The target was dTDP-4-dehydrorhamnose 3,5-epimerase from Actinomycetota.

Target sequence: MNCSVSSAGVLRGLHFAQLPPSQAKYVTCVSGSVFDVVVDIREGSPTFGRWDSVLLDDQDRRTIYVSEGLAHGFLALQDNSTVMYLCSAEYNPQREHTICATDPTLAVDWPLVDGAAPSLSDRDAAAPSFEDVRASGLLPRWEQTQRFIGEMRGT

Starting minibinder sequence: HKKEYRMKKLGKVATVLGSLEDLIEKAKKENYLIVIVQTKDEEEIKEVIRLAEKNGLAVIIIR

Co-folded model of the target and the binder:
């Protein structure tokens, strides 16, 4: 179980895990509120390059399950926004990668807090563009995602 | 009788009446990335996660 506490305006992501091992995540906000985003970065997927979002807050007790091969990030909307998440595989920093959360190709519509530029960690701020990550061959492939899930689940 | 589920695409929410399989099939056919299930039933939660993972979808669970 991992925990992240963020001030309002902190933007984290977009993060994904390279296959294998890949990660699925259960994400919930236990205090405050975040704008939580998933992006389909799986080459060959019918929804490749698409993103969507959900408001996670401490009122509705919502949980989002982020399937393997999806990229994930969030923008904290309140101070002390606390996100807890459980990953399906152990953290492997050599296999986890970041894509620029403000990448113009992905065009995620982040609801900036008080009109201010988001606050990013050094690693998130230095993240490569979506096109650079794609060109490097790091993106999950739809076929690999389906084969990997089958092997792990015994299907 | 029939369960009511939702699916989400860039700010628009659509309703699906039927089974979890109906929800997943419609989400795939119409290229939705997220399905939404409101339930406290742990077996239903397990099943929607199984179907979503097999079909590459994210799931919002509301208890």

All structures and binding outcomes described here were computed predictions, with no experimental measurements behind them.

The first mutant carried A52Q in helix 2 of the binder, where Ala52 only grazed target Ser67. It was predicted to bind more loosely than the starting design, which remained the current lead. Gln52 made marginal contact with target Tyr65 and Ser67, while binder Lys54 lost its backbone hydrogen bond to target Gln146 and binder Ile60 lost contact with target Ile64. The longer side chain may have shifted the helix.

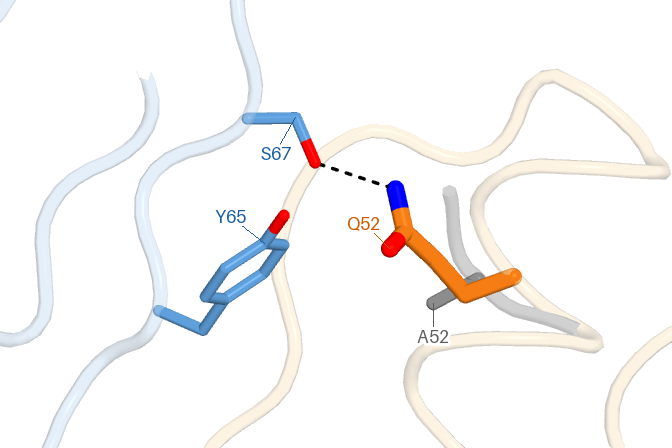
A52Q beside target Tyr65 and Ser67, with the old side chain in gray, the new one in orange and target residues in blue. Each close-up shows one of several predicted models, with close polar atoms joined by dashes; some don't hold up in repeat predictions, and the text doesn't count them.

K9Y+V59Y altered two binder strands. Lys9, in strand 1, lay near the like-charged target Arg50 and made a backbone hydrogen bond to target Asp52; Val59, in strand 4, paired its backbone with that of target Tyr65. The modelled complex was less stable, and the pair was dropped. The mutant could not be placed reliably on the target, so neither tyrosine could be singled out.

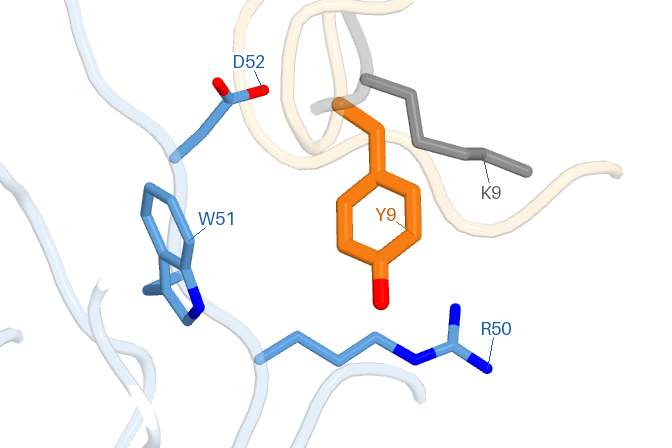
K9Y with target Arg50, Trp51 and Asp52.

E53R reversed a charge in helix 2. Binder Glu53 had hydrogen-bonded to target Tyr65, packed against Tyr65 and Ile149, and formed a salt bridge with Arg153, while lying near the acidic Glu68. The replacement was predicted to enhance affinity, and this mutant became the current lead. Arg53 lay against target Tyr65, Glu68 and Met152 and formed a salt bridge with Glu68. Turning a repulsion into an attraction plausibly helped in this background.

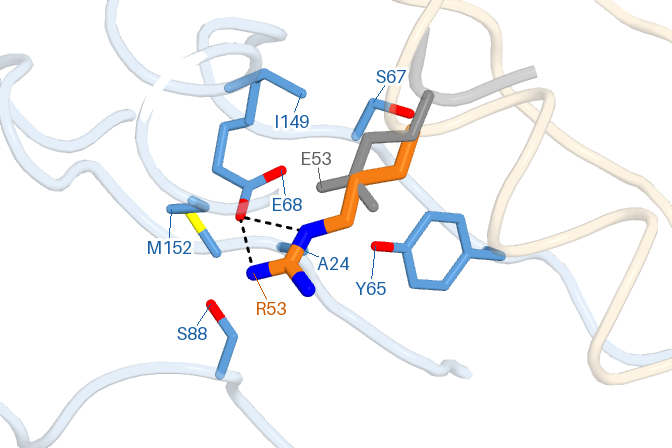
E53R with target Tyr65, Glu68, Ile149 and Met152.

V59Y was then made alone, at a binder valine that both touched target Tyr65 and paired with its backbone. Predicted binding was far looser than for the current lead. Tyr59 kept both interactions, but binder Arg63 lost a hydrogen bond to target Tyr26. These contacts hardly explained so large a loss, although an aromatic ring may have crowded the paired strands.

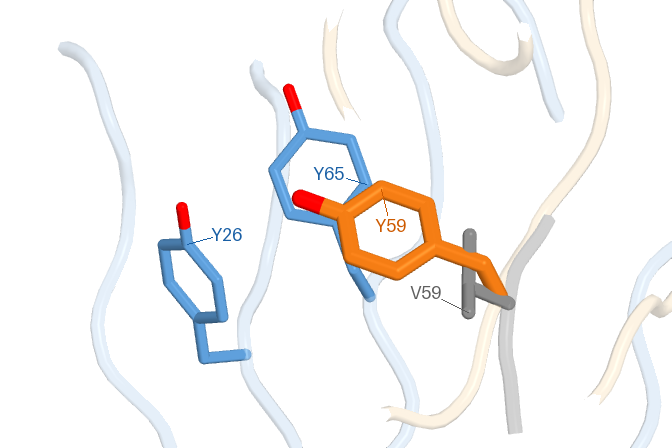
V59Y with target Tyr26 and Tyr65.

I34V+V59A shortened two binder side chains: Ile34, in strand 3, which rested on target Val38 and Asp52, and Val59, against target Tyr65. The complex was computed to be more stable, and both replacements were carried forward. Val34 retained the Asp52 contact and Ala59 the backbone pairing. Binder Ala52 gained packing against target Tyr65 and a backbone hydrogen bond to Ser67, and binder Leu33 exchanged target Val38 for Leu70. Binder Ala58 and Arg63 lost their respective contacts with target Ile64 and Tyr26. Reduced bulk perhaps let helix 2 settle closer, but the two contributions were not separated.

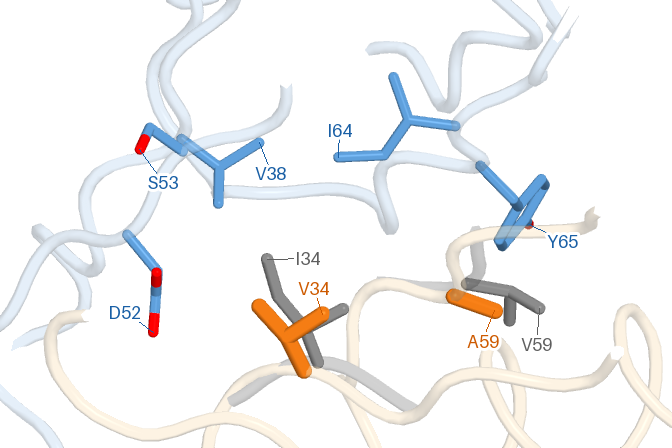
I34V+V59A with target Val38, Asp52, Ile64 and Tyr65.

R53Y+G56W replaced binder Arg53, the salt-bridge partner of target Glu68, and the loop residue Gly56, whose backbone hydrogen-bonded to target Arg42. The pair greatly reduced predicted affinity and was not kept. Tyr53 contacted target Tyr65, Glu68 and Arg153, and Trp56 reached target Glu68, Thr145, Phe148 and Ile149. The salt bridge disappeared, however, as did the bond from binder Ala52 to target Ser67. The added packing apparently could not offset these losses.

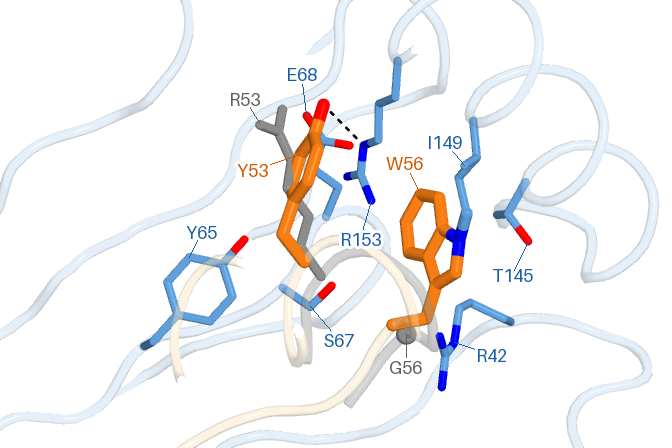
R53Y+G56W with target Arg42, Tyr65, Glu68, Thr145, Ile149 and Arg153.

Q38E+K54E introduced two glutamates. Binder Gln38, in strand 3, had no persistent target contact, whereas Lys54, in helix 2, made a backbone hydrogen bond to target Gln146. The mutant was expected to bind on par with the current lead, which was retained. Glu54 touched target Ile149 and formed a salt bridge with Arg153, and binder Ile61 gained contact with target Tyr26. The new interactions apparently added little overall.

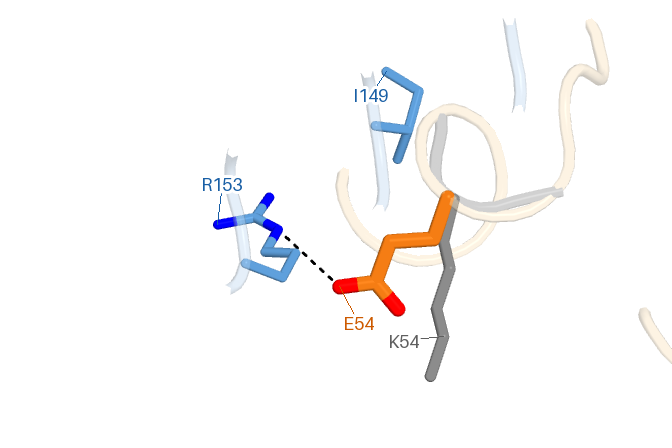
K54E with target Ile149 and Arg153.

G56M added a side chain to the binder loop where glycine bonded through its backbone to target Arg42. The modelled complex was about equally stable, and glycine was kept. Met56 preserved that bond and packed against target Arg42, Trp142, Thr145 and Gln146, but binder Ala52 lost its bond to target Ser67. Extra burial was possibly cancelled by a small backbone displacement.

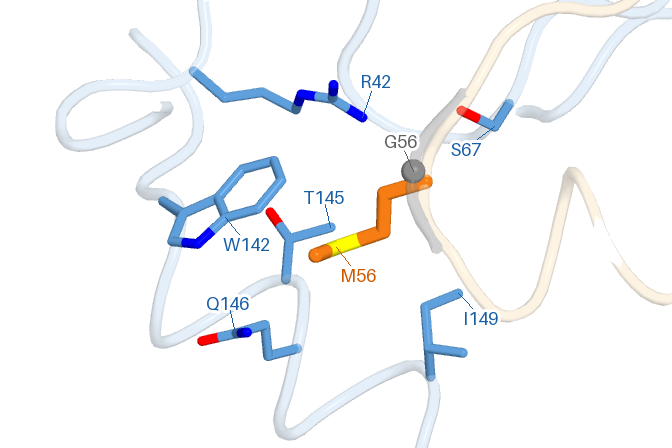
G56M with target Arg42, Ser67, Trp142, Thr145 and Gln146.

K54E was next examined alone, replacing the binder lysine whose backbone bonded to target Gln146. It was predicted to be roughly neutral for affinity and was not adopted. Glu54 instead lay against target Ile149 and Arg153, forming a salt bridge with the latter. Surface ion pairs often yield little because both partners must shed water, which may have applied here.

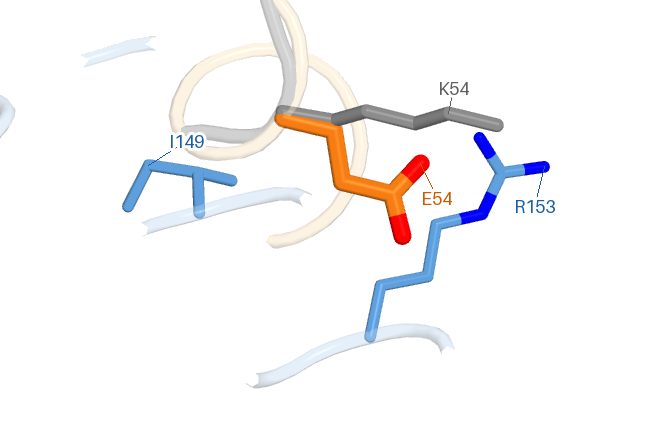
K54E alone, with target Ile149 and Arg153.

A59Q+I62V changed binder strand 4, where Ala59 paired with the backbone of target Tyr65 and Ile62 rested on target Arg62. Computed binding was much looser than for the current lead. Gln59 kept the pairing and added packing against Tyr65, Val62 scarcely reached Arg62, and binder Ala52 lost its contacts with target Tyr65 and Ser67. Binder Arg50 also came near the like-charged target Arg153. Bulk at position 59 may have displaced helix 2, although reduced packing at position 62 could also have contributed.

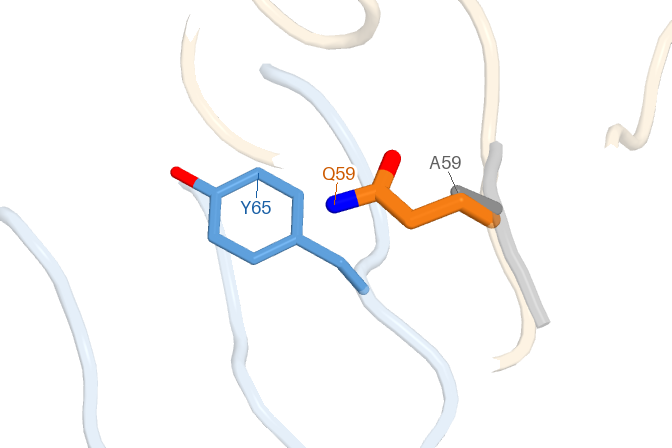
A59Q with target Tyr65.

Y32R+R53Y replaced binder Tyr32, a loop residue that brushed target Thr47, and binder Arg53, which engaged target Tyr65, Glu68 and Met152. The predicted complex was far less stable, and the current lead stood. Arg32 remained peripheral, while Tyr53 packed against target Tyr65, Glu68 and Ile149 without a salt bridge, and binder Lys54 approached the like-charged target Arg153. Both mutants containing Tyr53 had thus fared badly, suggesting a need for charge there, although R53Y was not tested alone.

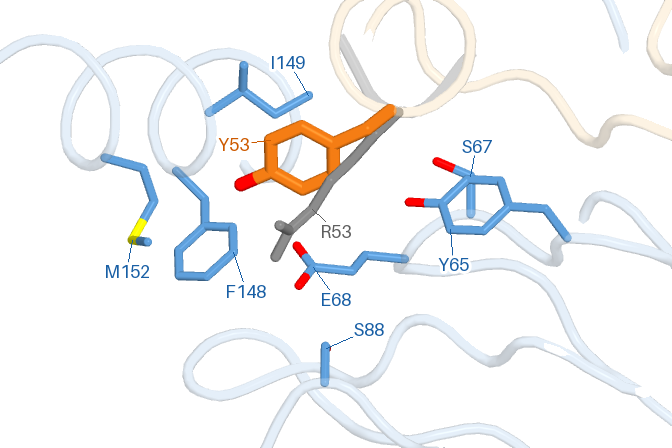
R53Y with target Tyr65, Glu68, Ile149 and Met152.

L10N altered a binder loop residue that made a backbone hydrogen bond to target Asp52. Leu10 had also packed against target Trp51 in the starting design, but no longer did so. The replacement raised predicted affinity and was incorporated into the current lead. Asn10 made the same backbone bond, so the contacts did not explain the gain. A polar side chain may have better suited a loop position without a hydrophobic partner.

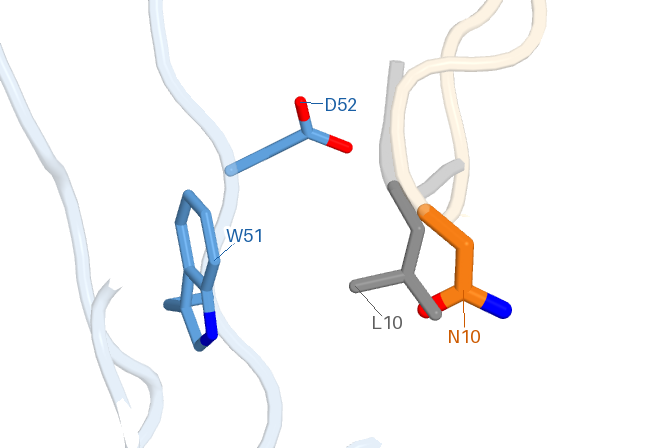
L10N with target Trp51 and Asp52.

R53E restored the original glutamate in place of the binder arginine that touched target Tyr65 and Met152 and paired with Glu68. Predicted binding was about level with the current lead, and arginine stayed. Glu53 packed against target Tyr65, Glu68, Ile149 and Arg153, recovering its salt bridge to Arg153 despite the nearby acid. Either charge could therefore find a partner, and the earlier advantage of arginine seemed to depend on the rest of the binder.

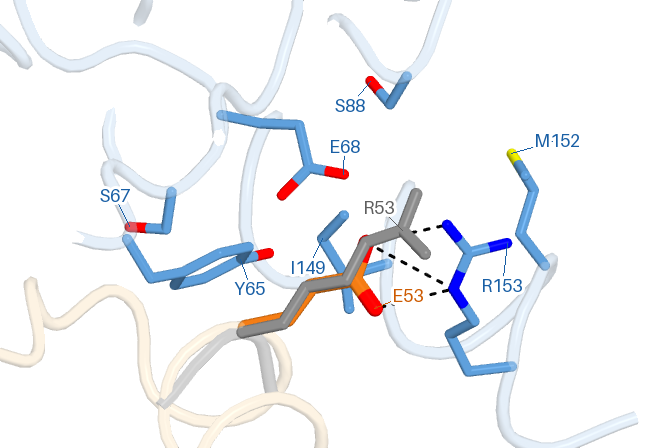
R53E with target Tyr65, Glu68, Ile149, Met152 and Arg153.

G11Y+A58K enlarged two small binder residues: Gly11, in a loop that just reached target Asp52, and Ala58, in strand 4, which rested on target Val38. The complex was computed to be far less stable, and neither replacement was kept. No reliable placement on the target emerged, so there were no new contacts to assess. A long, charged lysine may have fitted poorly against the nonpolar valine, or tyrosine may have strained the loop, but the two effects could not be separated.

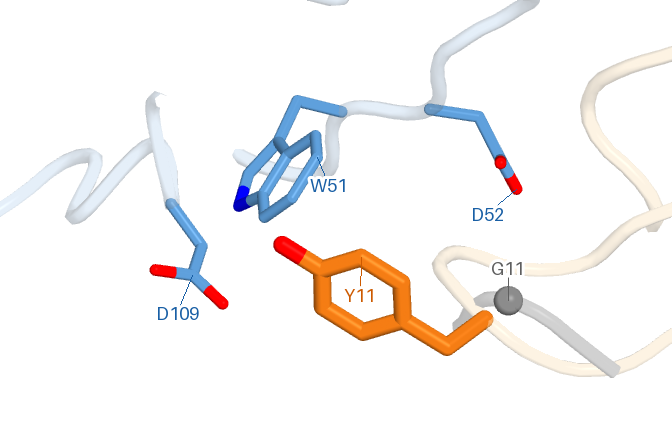
G11Y laid onto the pose of the earlier design, with target Trp51, Asp52 and Asp109.

I61L moved a side-chain branch in binder strand 4, where Ile61 paired its backbone with that of target Thr63. The replacement was predicted to leave affinity about the same, and isoleucine was retained. Leu61 preserved the pairing and added contact with target Tyr26. The position probably contributed mainly through its backbone, which either of these similar residues could present.

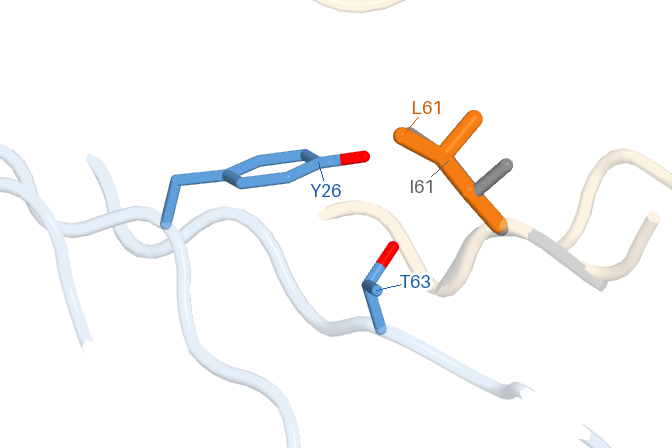
I61L with target Tyr26 and Thr63.

S19T added a methyl group to a binder loop serine that had no lasting contact with the target. The mutant was expected to bind about as tightly as the current lead and was not adopted. Thr19 likewise made no persistent contact, and the site was presumably too remote for so conservative a replacement to matter.

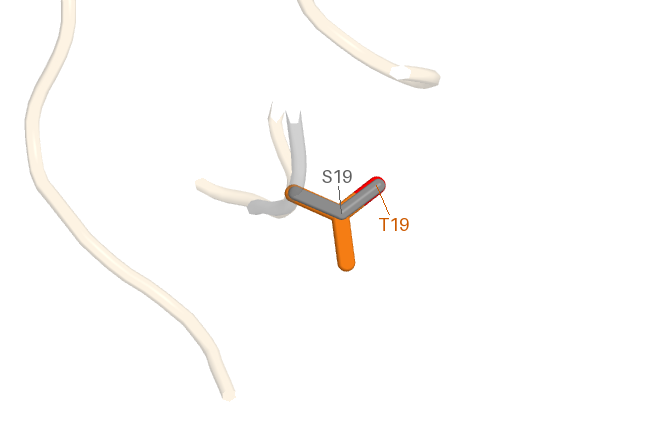
S19T, with no target residue near enough to be drawn.

K54E was revisited in the Asn10 background, where binder Lys54 lay close to the positive charge of target Arg153. The computed stability of the complex was essentially unchanged, and lysine was retained. Glu54 formed a salt bridge with Arg153 and a backbone hydrogen bond to target Gln146. These apparently favorable contacts again brought no clear benefit, perhaps because water screened the charges.

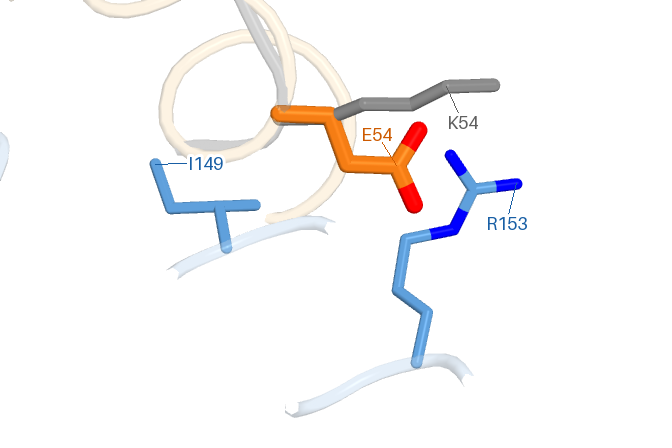
K54E with target Ile149 and Arg153.

R53E+K54E reversed two adjacent charges in binder helix 2, where Arg53 paired with target Glu68 and Lys54 lay near target Arg153. Together the replacements were roughly neutral for predicted affinity, and the current lead was unchanged. Both glutamates formed salt bridges with target Arg153, and Glu54 made a backbone hydrogen bond to target Gln146, while Glu53 sat near the like-charged target Glu68. The new interactions may have roughly compensated for the lost ion pair.

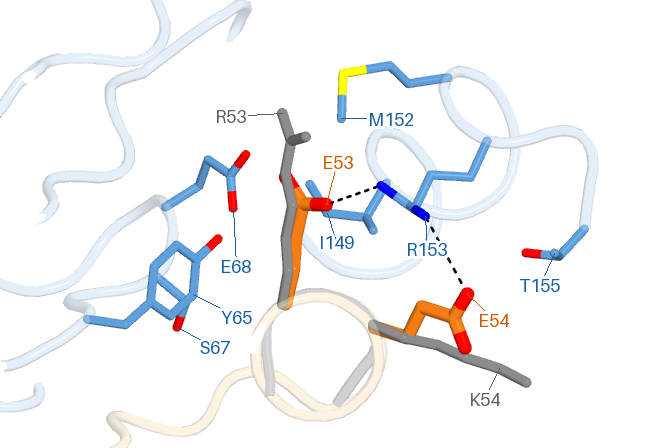
R53E+K54E with target Tyr65, Glu68, Ile149, Met152 and Arg153.

The best design overall carried L10N+I34V+E53R+V59A. It was predicted to bind far more tightly than the starting design, and its interface was modelled with confidence.

Final minibinder sequence: HKKEYRMKKNGKVATVLGSLEDLIEKAKKENYLVVIVQTKDEEEIKEVIRLARKNGLAAIIIR

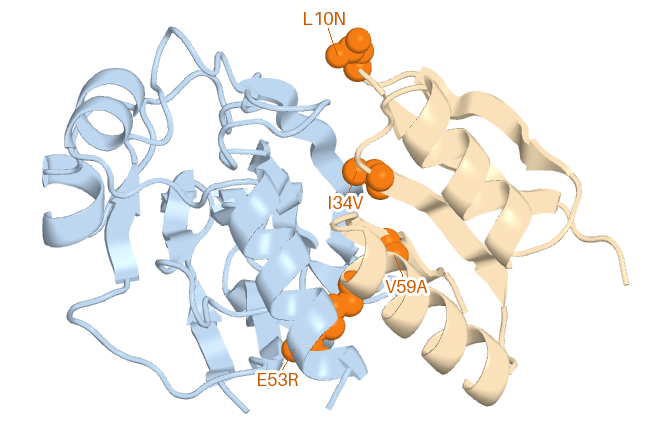
The whole final complex, with the target in pale blue, the binder in pale orange and the side chains that differ from the start as orange spheres.

Taken together, the predictions favored a binder whose strand 4 paired with a target strand, through backbone hydrogen bonds from binder positions 59 and 61 to target Tyr65 and Thr63. Aliphatic side chains surrounded this pairing: binder Ile49 on target Tyr26 and Tyr65, Ala58 on target Val38, Ile60 on target Val54 and Ile64, and Ile62 on target Arg62. Small residues appeared best at binder positions 52 and 59, beside target Tyr65, whereas isoleucine and leucine served about equally at 61. Position 53 seemed to need a charged side chain, either arginine for target Glu68 or, in the final background, glutamate for target Arg153. Target Asp52 was engaged by binder Lys8, Asn10 and Val34, with asparagine preferred to leucine at position 10.

The predictions disfavored glutamine at binder position 52 and tyrosine at 59. They also argued against Tyr53, Gln59, Tyr11 and Lys58, although these were seen only in double mutants. Extra contacts from binder Glu54, Met56 or Leu61 brought no clear predicted gain, so a close fit around the paired strands appeared to matter more than additional interactions.